# A nanobody interface with a fungal CENP-V/GFA domain

The starting design is a 113-residue nanobody that sets its three binding loops (CDRs) and part of its framework against a CENP-V/GFA domain-containing protein from Leotiomyceta. All structures and binding effects described here are computed, and none has been measured.

Target sequence: MSQKPSSPPTTVTGSCLCQAVKYTVSGSPRGTVLCHCSNCQKTTGSAFANNLRVLKSKLTILSGEDKIKCHKDSNTKSGIELSRYFCGDCGSPVYLTNPEFQGLVVLYTGCIDTDAKHERPRGEMFGENTRKWFAGVEGASKL

Starting nanobody: QVQLQESGGGLVQAGGSLRLSCAASGNSELMFEVGWYRQAPGKEREFVAAIDIGDEPDYADSVKGRFTISRDNAKNTVYLQMNSLKPEDTAVYYCASFVWLYWGQGTQVTVSS

In silico complex, binder last:
Amino acid sequence: MSQKPSSPPTTVTGSCLCQAVKYTVSGSPRGTVLCHCSNCQKTTGSAFANNLRVLKSKLTILSGEDKIKCHKDSNTKSGIELSRYFCGDCGSPVYLTNPEFQGLVVLYTGCIDTDAKHERPRGEMFGENTRKWFAGVEGASKL
Amino acid sequence: QVQLQESGGGLVQAGGSLRLSCAASGNSELMFEVGWYRQAPGKEREFVAAIDIGDEPDYADSVKGRFTISRDNAKNTVYLQMNSLKPEDTAVYYCASFVWLYWGQGTQVTVSS
Repeated sequence: MSQKPSSPPTTVTGSCLCQAVKYTVSGSPRGTVLCHCSNCQKTTGSAFANNLRVLKSKLTILSGEDKIKCHKDSNTKSGIELSRYFCGDCGSPVYLTNPEFQGLVVLYTGCIDTDAKHERPRGEMFGENTRKWFAGVEGASKL
Repeated sequence: QVQLQESGGGLVQAGGSLRLSCAASGNSELMFEVGWYRQAPGKEREFVAAIDIGDEPDYADSVKGRFTISRDNAKNTVYLQMNSLKPEDTAVYYCASFVWLYWGQGTQVTVSS
């Protein structure tokens, strides 16, 4: 008999600034990670991106798919071209995909509307690029 | 560095079974969201199965009904039970943490006809 999850699945919903793009994520995605790389800083216009990794099969775009535009970012340290998706009407960064992780979508948590937006980041990547005034997230692993 | 260790690969005849294990050293958060991928010679790495922290699985169509992903939280380990193996399942199987986007070293599975 398979073991039941310790908590029920939580539906995550998100939207871009102008509300044209709306989505849901099913299942129980958790484990957000801060990314301090310069590309994430530029993409979000902030000190870092907070990222939620979800399976593509769990992501449903409810509206505004025709508004989503893609920037192919080939200027990465690994040389891997990332696809960065954003709302073409308001510019909100929505998600990215990485060809090395087929079937995975990386959501920018800034668009999350539900309580999942309060999930504590579990890790931080590219810590050498951390803004000097930011001490990091308490309890987060350094990657 | 974070380390993921796959084990359980080997040589098996078609129709046989193997159970792969993926264990993380250290932080249990590595295992919150875990996927298995595989790469056969001359082919691109492809998705096989994944499990989220709520133990909800997802599978590639090619393995549905034959493979089962599961987690043992007490051991901080994720398993891939592979039944009814076919020669086309021959590949190096990699475990990945989706939280840290990090791969293990891989384990070879060879299915002879």

Numbering runs sequentially along each chain rather than following an antibody scheme. Target residues are labelled as such, and all others belong to the nanobody.

CDR1 reaches target R30, R122 and S141, while CDR2 lies along target S28, R30, L55, S57 and K58. CDR3 covers target R53, L55, F101 and L104, with W100 extending to the target's C-terminus. Framework residues meet target F101 and Q102. Each round alters the working design, meaning the best so far, and is judged against it.

## The CDR2 edge and the centre of CDR3

Round 1 makes E56→V in CDR2, replacing a glutamate that forms a salt bridge with target K58. The ranking is essentially unchanged, and the working design stays. Valine only grazes target S28 and K58, so this particular salt bridge seems to contribute little.

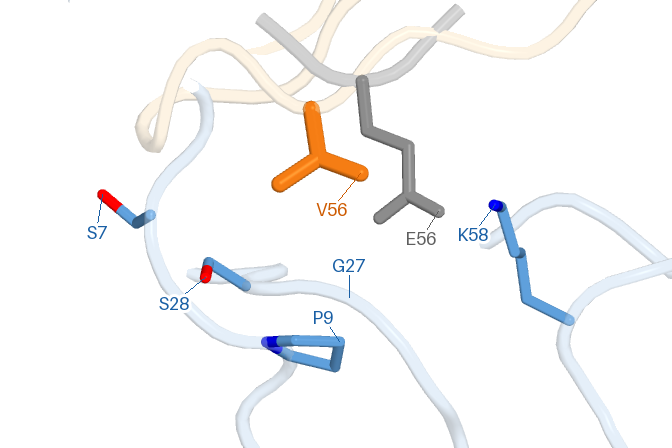
E56→V near target S28 and K58, with the old side chain gray, the new one orange and target residues blue. In every panel, a dashed line is a polar contact in that particular model; some don't hold up in repeat predictions, and the text doesn't count them.

In round 2, F98→D replaces the CDR3 ring that rests on target L55 and L104. The variant ranks far lower. No reliable binding pose emerges, plausibly because a carboxylate is costly to bury against leucines.

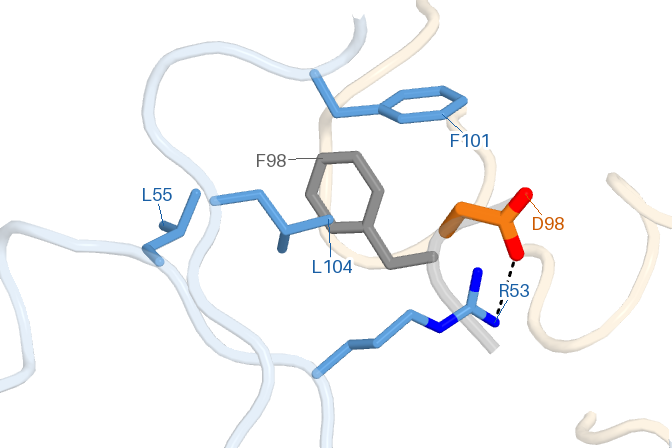
F98→D with target R53, L55, F101 and L104.

Round 3 tests V99→N, where valine hydrogen-bonds through its backbone to target R53. Binding is predicted to be weaker. That bond survives and W100 gains target R122, but D58 loses its packing on target L55. The site may prefer a nonpolar side chain, though the contacts do not establish this.

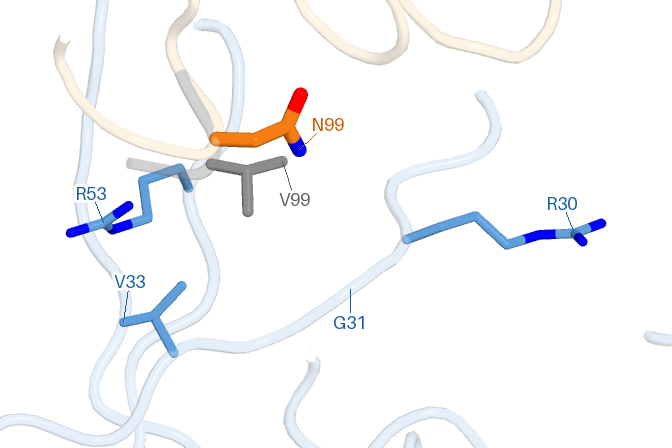
V99→N beside target G31, V33 and R53.

D58, in CDR2, lies against target L55 and hydrogen-bonds to target S57. Round 4 introduces D58→T, and the design ranks about level. Threonine keeps the packing without the hydrogen bond, a loss perhaps offset by a new salt bridge from D52 to target K58.

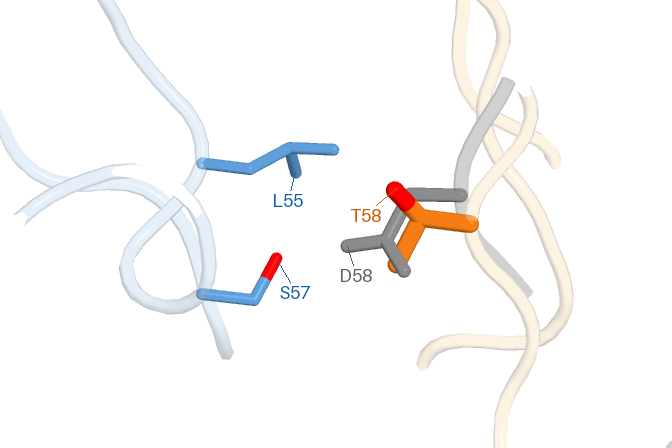
D58→T next to target L55 and S57.

Round 5 pairs D58→T with L101→G, removing a CDR3 leucine that contacts target R53 and F101. Predicted binding is again little changed. Glycine hardly reaches either residue, while F32 gains target R30, V99 gains target G31, and D52 replaces E56 as the charged partner of target K58. The leucine appears dispensable here, and the starting design remains the working design.

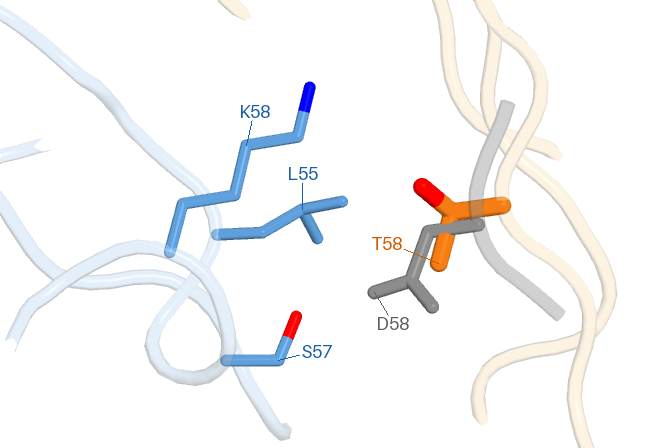
D58→T with target L55, S57 and K58.

Round 6 applies E56→D, shortening the side chain that pairs with target K58. This variant ranks higher and becomes the working design. Aspartate retains the bridge and also packs against target G27. Hydrogen bonds appear from the P57 backbone to target K58 and from E33 to the backbone of target G31, and F98 gains target R53. Since glutamate and valine ranked alike, the benefit probably comes from the closer fit of a short acid rather than from charge alone.

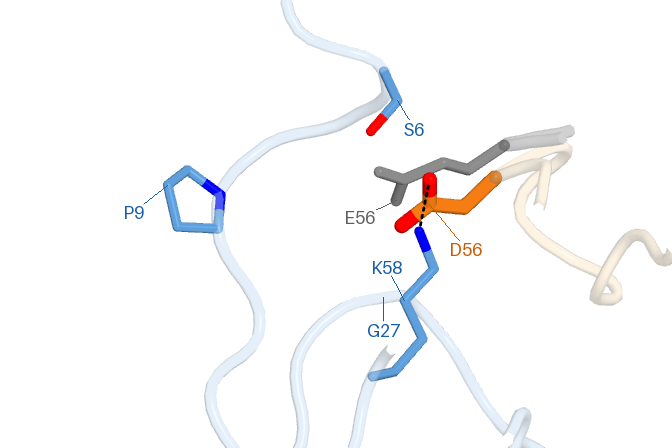
E56→D near target G27 and K58.

## CDR3 and the loops beside it

Round 7 combines I53→V, S97→Q, F98→S and V99→H. Beforehand, I53 touches target R30, S97 skims target F101, V99 bonds to target R53, and F98 packs among target R53, L55, F101 and L104. Much weaker binding is predicted. The pose shifts: V53 meets target P29 and R30 and H99 meets target V33, but S98 scarcely reaches target R53, and E33 loses its bonds to the target backbone. Losing the ring is a likely cause, though it is not isolated.

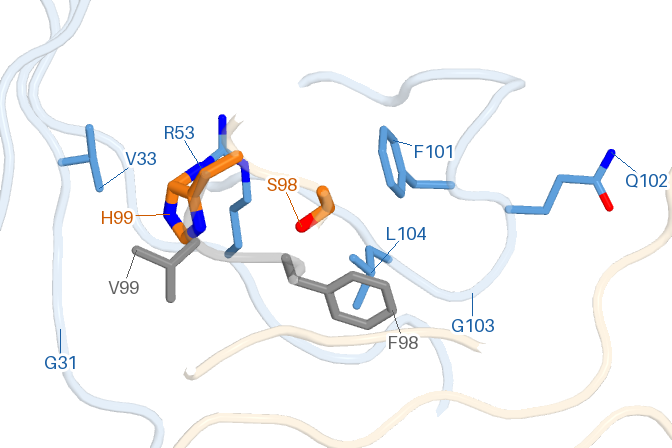
F98→S and V99→H among target V33, R53, F101 and L104.

In round 8, F32→Y alters a CDR1 ring lying against target R30 and R122, and S97→A removes a hydroxyl near target F101. The pair leaves the ranking about where it was and is not kept. Tyrosine contacts the same arginines and alanine has no stable partner, suggesting that neither hydroxyl matters much.

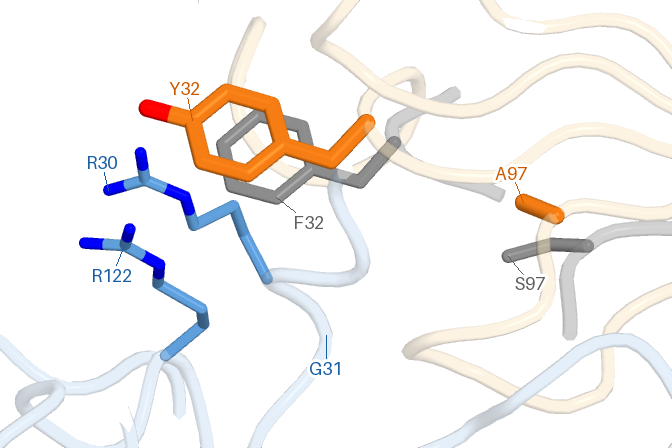
F32→Y and S97→A, shown with target R30, G31 and R122.

Round 9 makes V99→A and Y102→D, at residues that respectively bond to target R53 and brush target F101. The result ranks lower. Both interactions persist, but F98 loses target R53 and E33 its bond to the backbone of target R30. Smaller side chains may support the loop less well, and either substitution could be responsible.

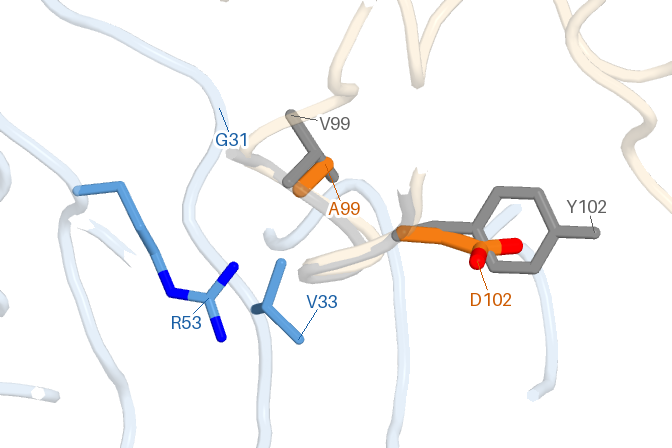
V99→A and Y102→D, shown with target G31, V33 and R53.

L101→Y, in round 10, enlarges a residue resting on target F101. The nanobody is predicted to bind more weakly. Tyrosine adds target M125 and E33 forms a salt bridge with target R53, yet CDR1 loses contacts with target R30, R122 and S141. Among these neighbours, the larger ring may be accommodated at the expense of CDR1.

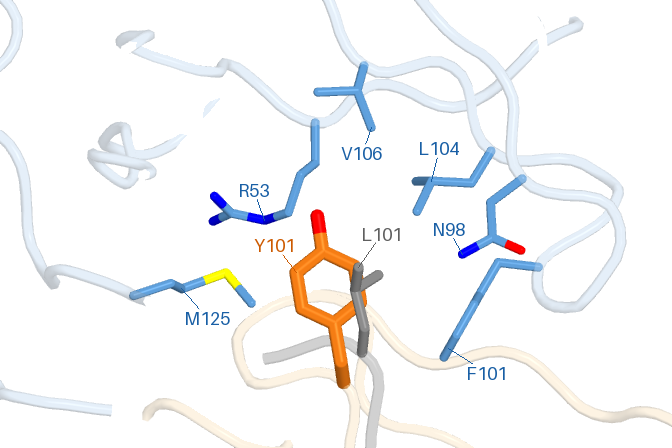
L101→Y among target R53, F101, L104 and M125.

Round 11 brings D56→E and D58→S, changing the CDR2 aspartates that engage target G27 and K58, and target S57, respectively. The variant falls in rank. E56 keeps the salt bridge, but the other contacts gained in round 6 disappear, and serine no longer bonds to target S57. Undoing the earlier gain could be explanation enough.

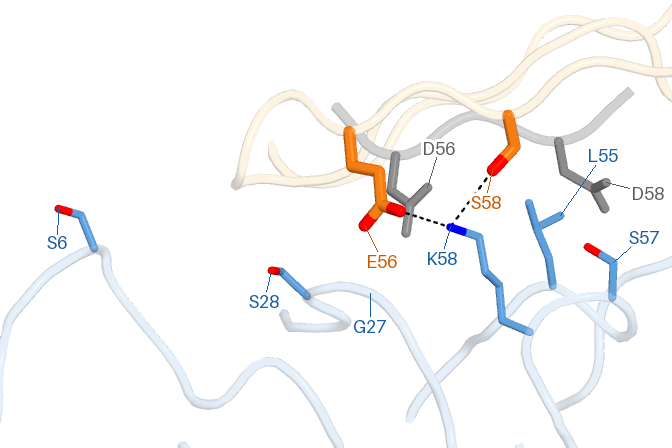
D56→E and D58→S near target G27, S57 and K58.

Round 12 tries V99→F, at the residue whose backbone bonds to target R53. Predicted binding barely moves, and the round 6 design stays. The ring spreads over target G31, V33, R122 and G123, but the backbone bond is lost, as is CDR2 packing on target G27 and S28. Gains and losses seem to cancel.

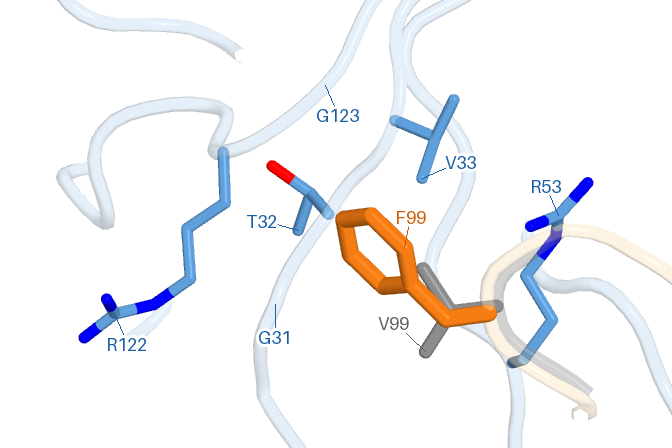
V99→F with target G31, V33, R122 and G123.

Round 13 joins G54→D in CDR2 with F98→L, V99→F and L101→Y. G54 only just reaches target S28, F98 lies among target R53, L55, F101 and L104, V99 bonds to target R53, and L101 touches target F101. The combination is predicted to bind more tightly, and all four substitutions are carried forward.

D54 hydrogen-bonds to the backbone of target S28 and joins D52 in pairing with target K58. L98 keeps target F101 and L104, F99 covers target G31 and R122 with its backbone bond intact, and Y101 packs on target R53, F101 and L104. Neither aromatic substitution helped alone, so the smaller L98 may make room for them, or D54 may supply much of the gain.

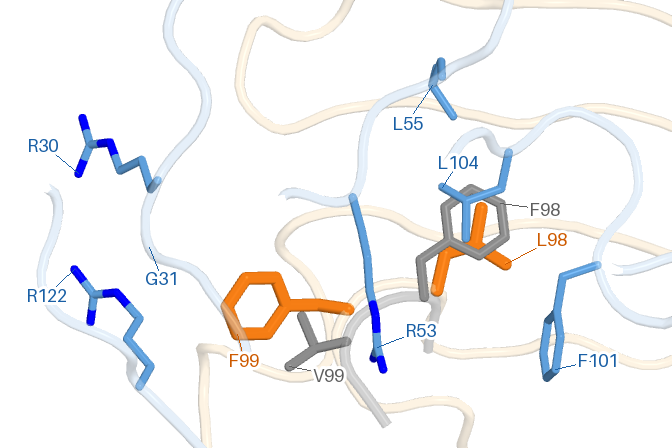
F98→L and V99→F amid target G31, R53, F101, L104 and R122.

## The hydrophobic centre and the basic rim

Round 14 lengthens the acid bound to target S28 and K58, with D54→E, and shortens the residue on target F101 and L104, with L98→V. The ranking drops sharply. Valine retains both partners, but glutamate turns to target R30, and D52 loses target L55 and K58. Disruption of CDR2 is a reasonable explanation, although the shorter valine may contribute.

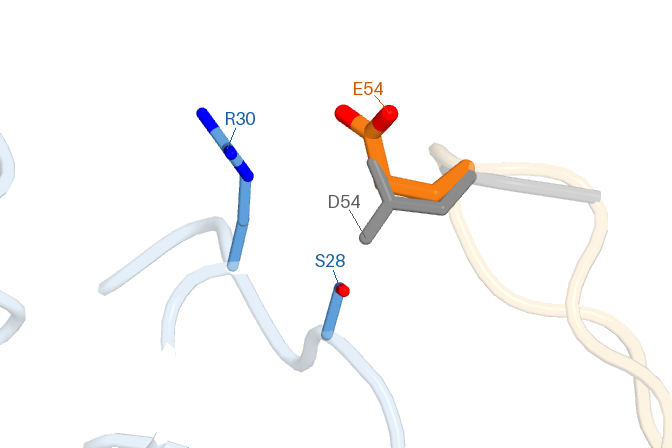
D54→E near target S28 and R30, with the old binder laid onto the new pose.

Round 15 makes F32→I, where the ring packs against target R122. Weaker binding is predicted. Isoleucine still touches that arginine, but W100 no longer does, and D54 loses target G27 and K58. As tyrosine was tolerated earlier, a flat ring may seat the loops better than a branched side chain.

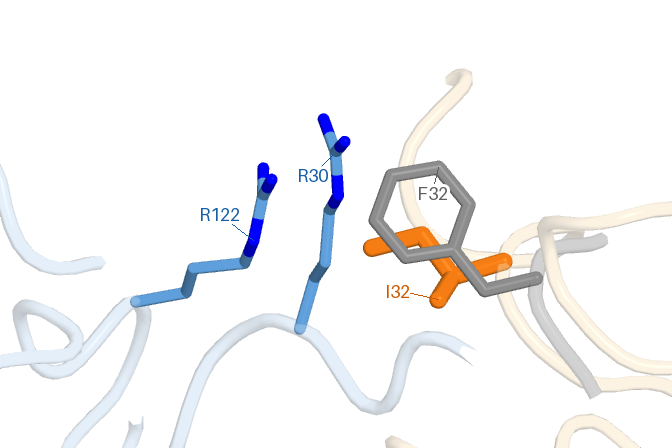
F32→I beside target R30 and R122.

In round 16, L98→S and Y101→T replace residues that both contact target F101 and L104, with Y101 also on target R53. This design ranks far lower. Serine keeps target F101 and bonds through its backbone to target R53, but threonine makes only glancing contact, and neither covers target L104. Small polar groups probably leave this hydrophobic patch underfilled.

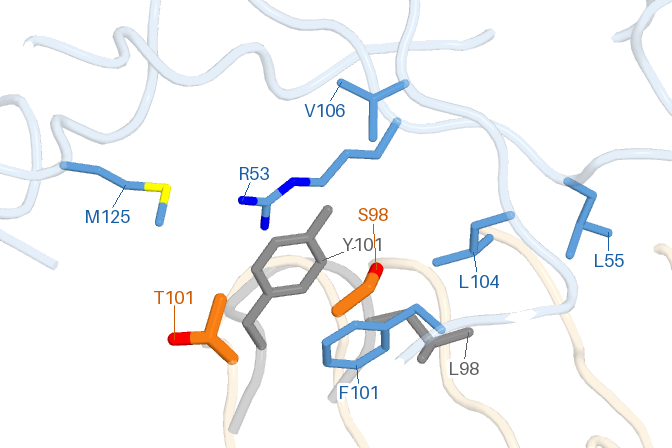
L98→S and Y101→T with target R53, L55, F101 and L104.

Round 17 makes E29→L and E33→I in CDR1. E29 forms a salt bridge with target R122, whereas E33 now hardly meets target R53. The variant ranks higher and is adopted. L29 packs on target R122, I33 lies across target R53, V54 and L55, and V2 and N27 gain target L143. Exchanging an underused charge for nonpolar packing at position 33 is a plausible cause, but the substitutions were not tested separately.

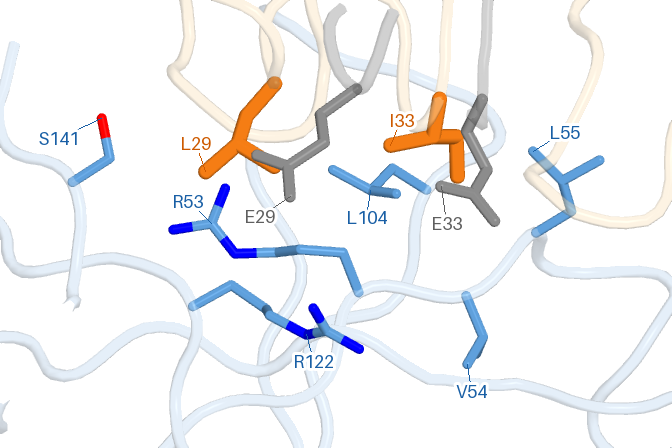
E29→L and E33→I with target R53, V54, L55 and R122.

## What the target asks of a binder

The round 17 design is the best overall. It carries E29→L, E33→I, G54→D, E56→D, F98→L, V99→F and L101→Y, ranks far higher than the start, and has a confidently modelled interface.

Final nanobody: QVQLQESGGGLVQAGGSLRLSCAASGNSLLMFIVGWYRQAPGKEREFVAAIDIDDDPDYADSVKGRFTISRDNAKNTVYLQMNSLKPEDTAVYYCASLFWYYWGQGTQVTVSS

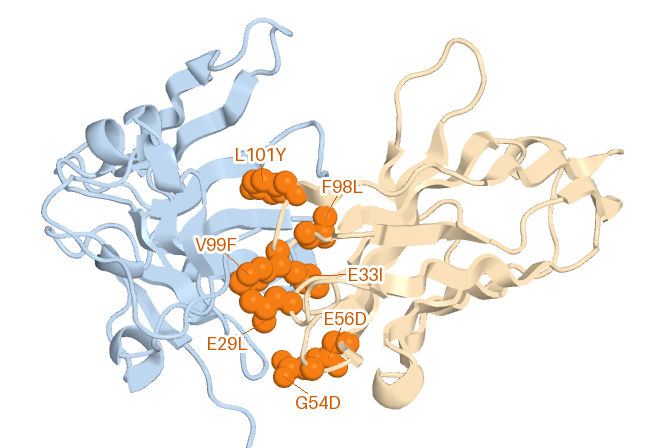
The final complex, with the target pale blue, the nanobody pale orange and side chains that differ from the start as orange spheres.

The predictions favor a hydrophobic centre over target R53, L55, F101 and L104. Position 98 suits leucine or phenylalanine, supported by isoleucine at 33. Aromatics at 99 and 101 are favored only as part of the set that includes L98 and D54, with the backbone of 99 bonding to target R53.

At the rim, the models favor short acids at 54 and 56 near target K58 and a ring at 32, and they accept leucine at 29 against target R122. Y37, W100 and W103 maintain contacts with target Q102, L143 and F101 respectively, but were never varied.

The choices predicted to be unfavorable are charged or small polar residues at 98, asparagine at 99, isoleucine at 32, tyrosine at 101 on its own, and glutamate in place of aspartate at 56 or, less certainly, at 54.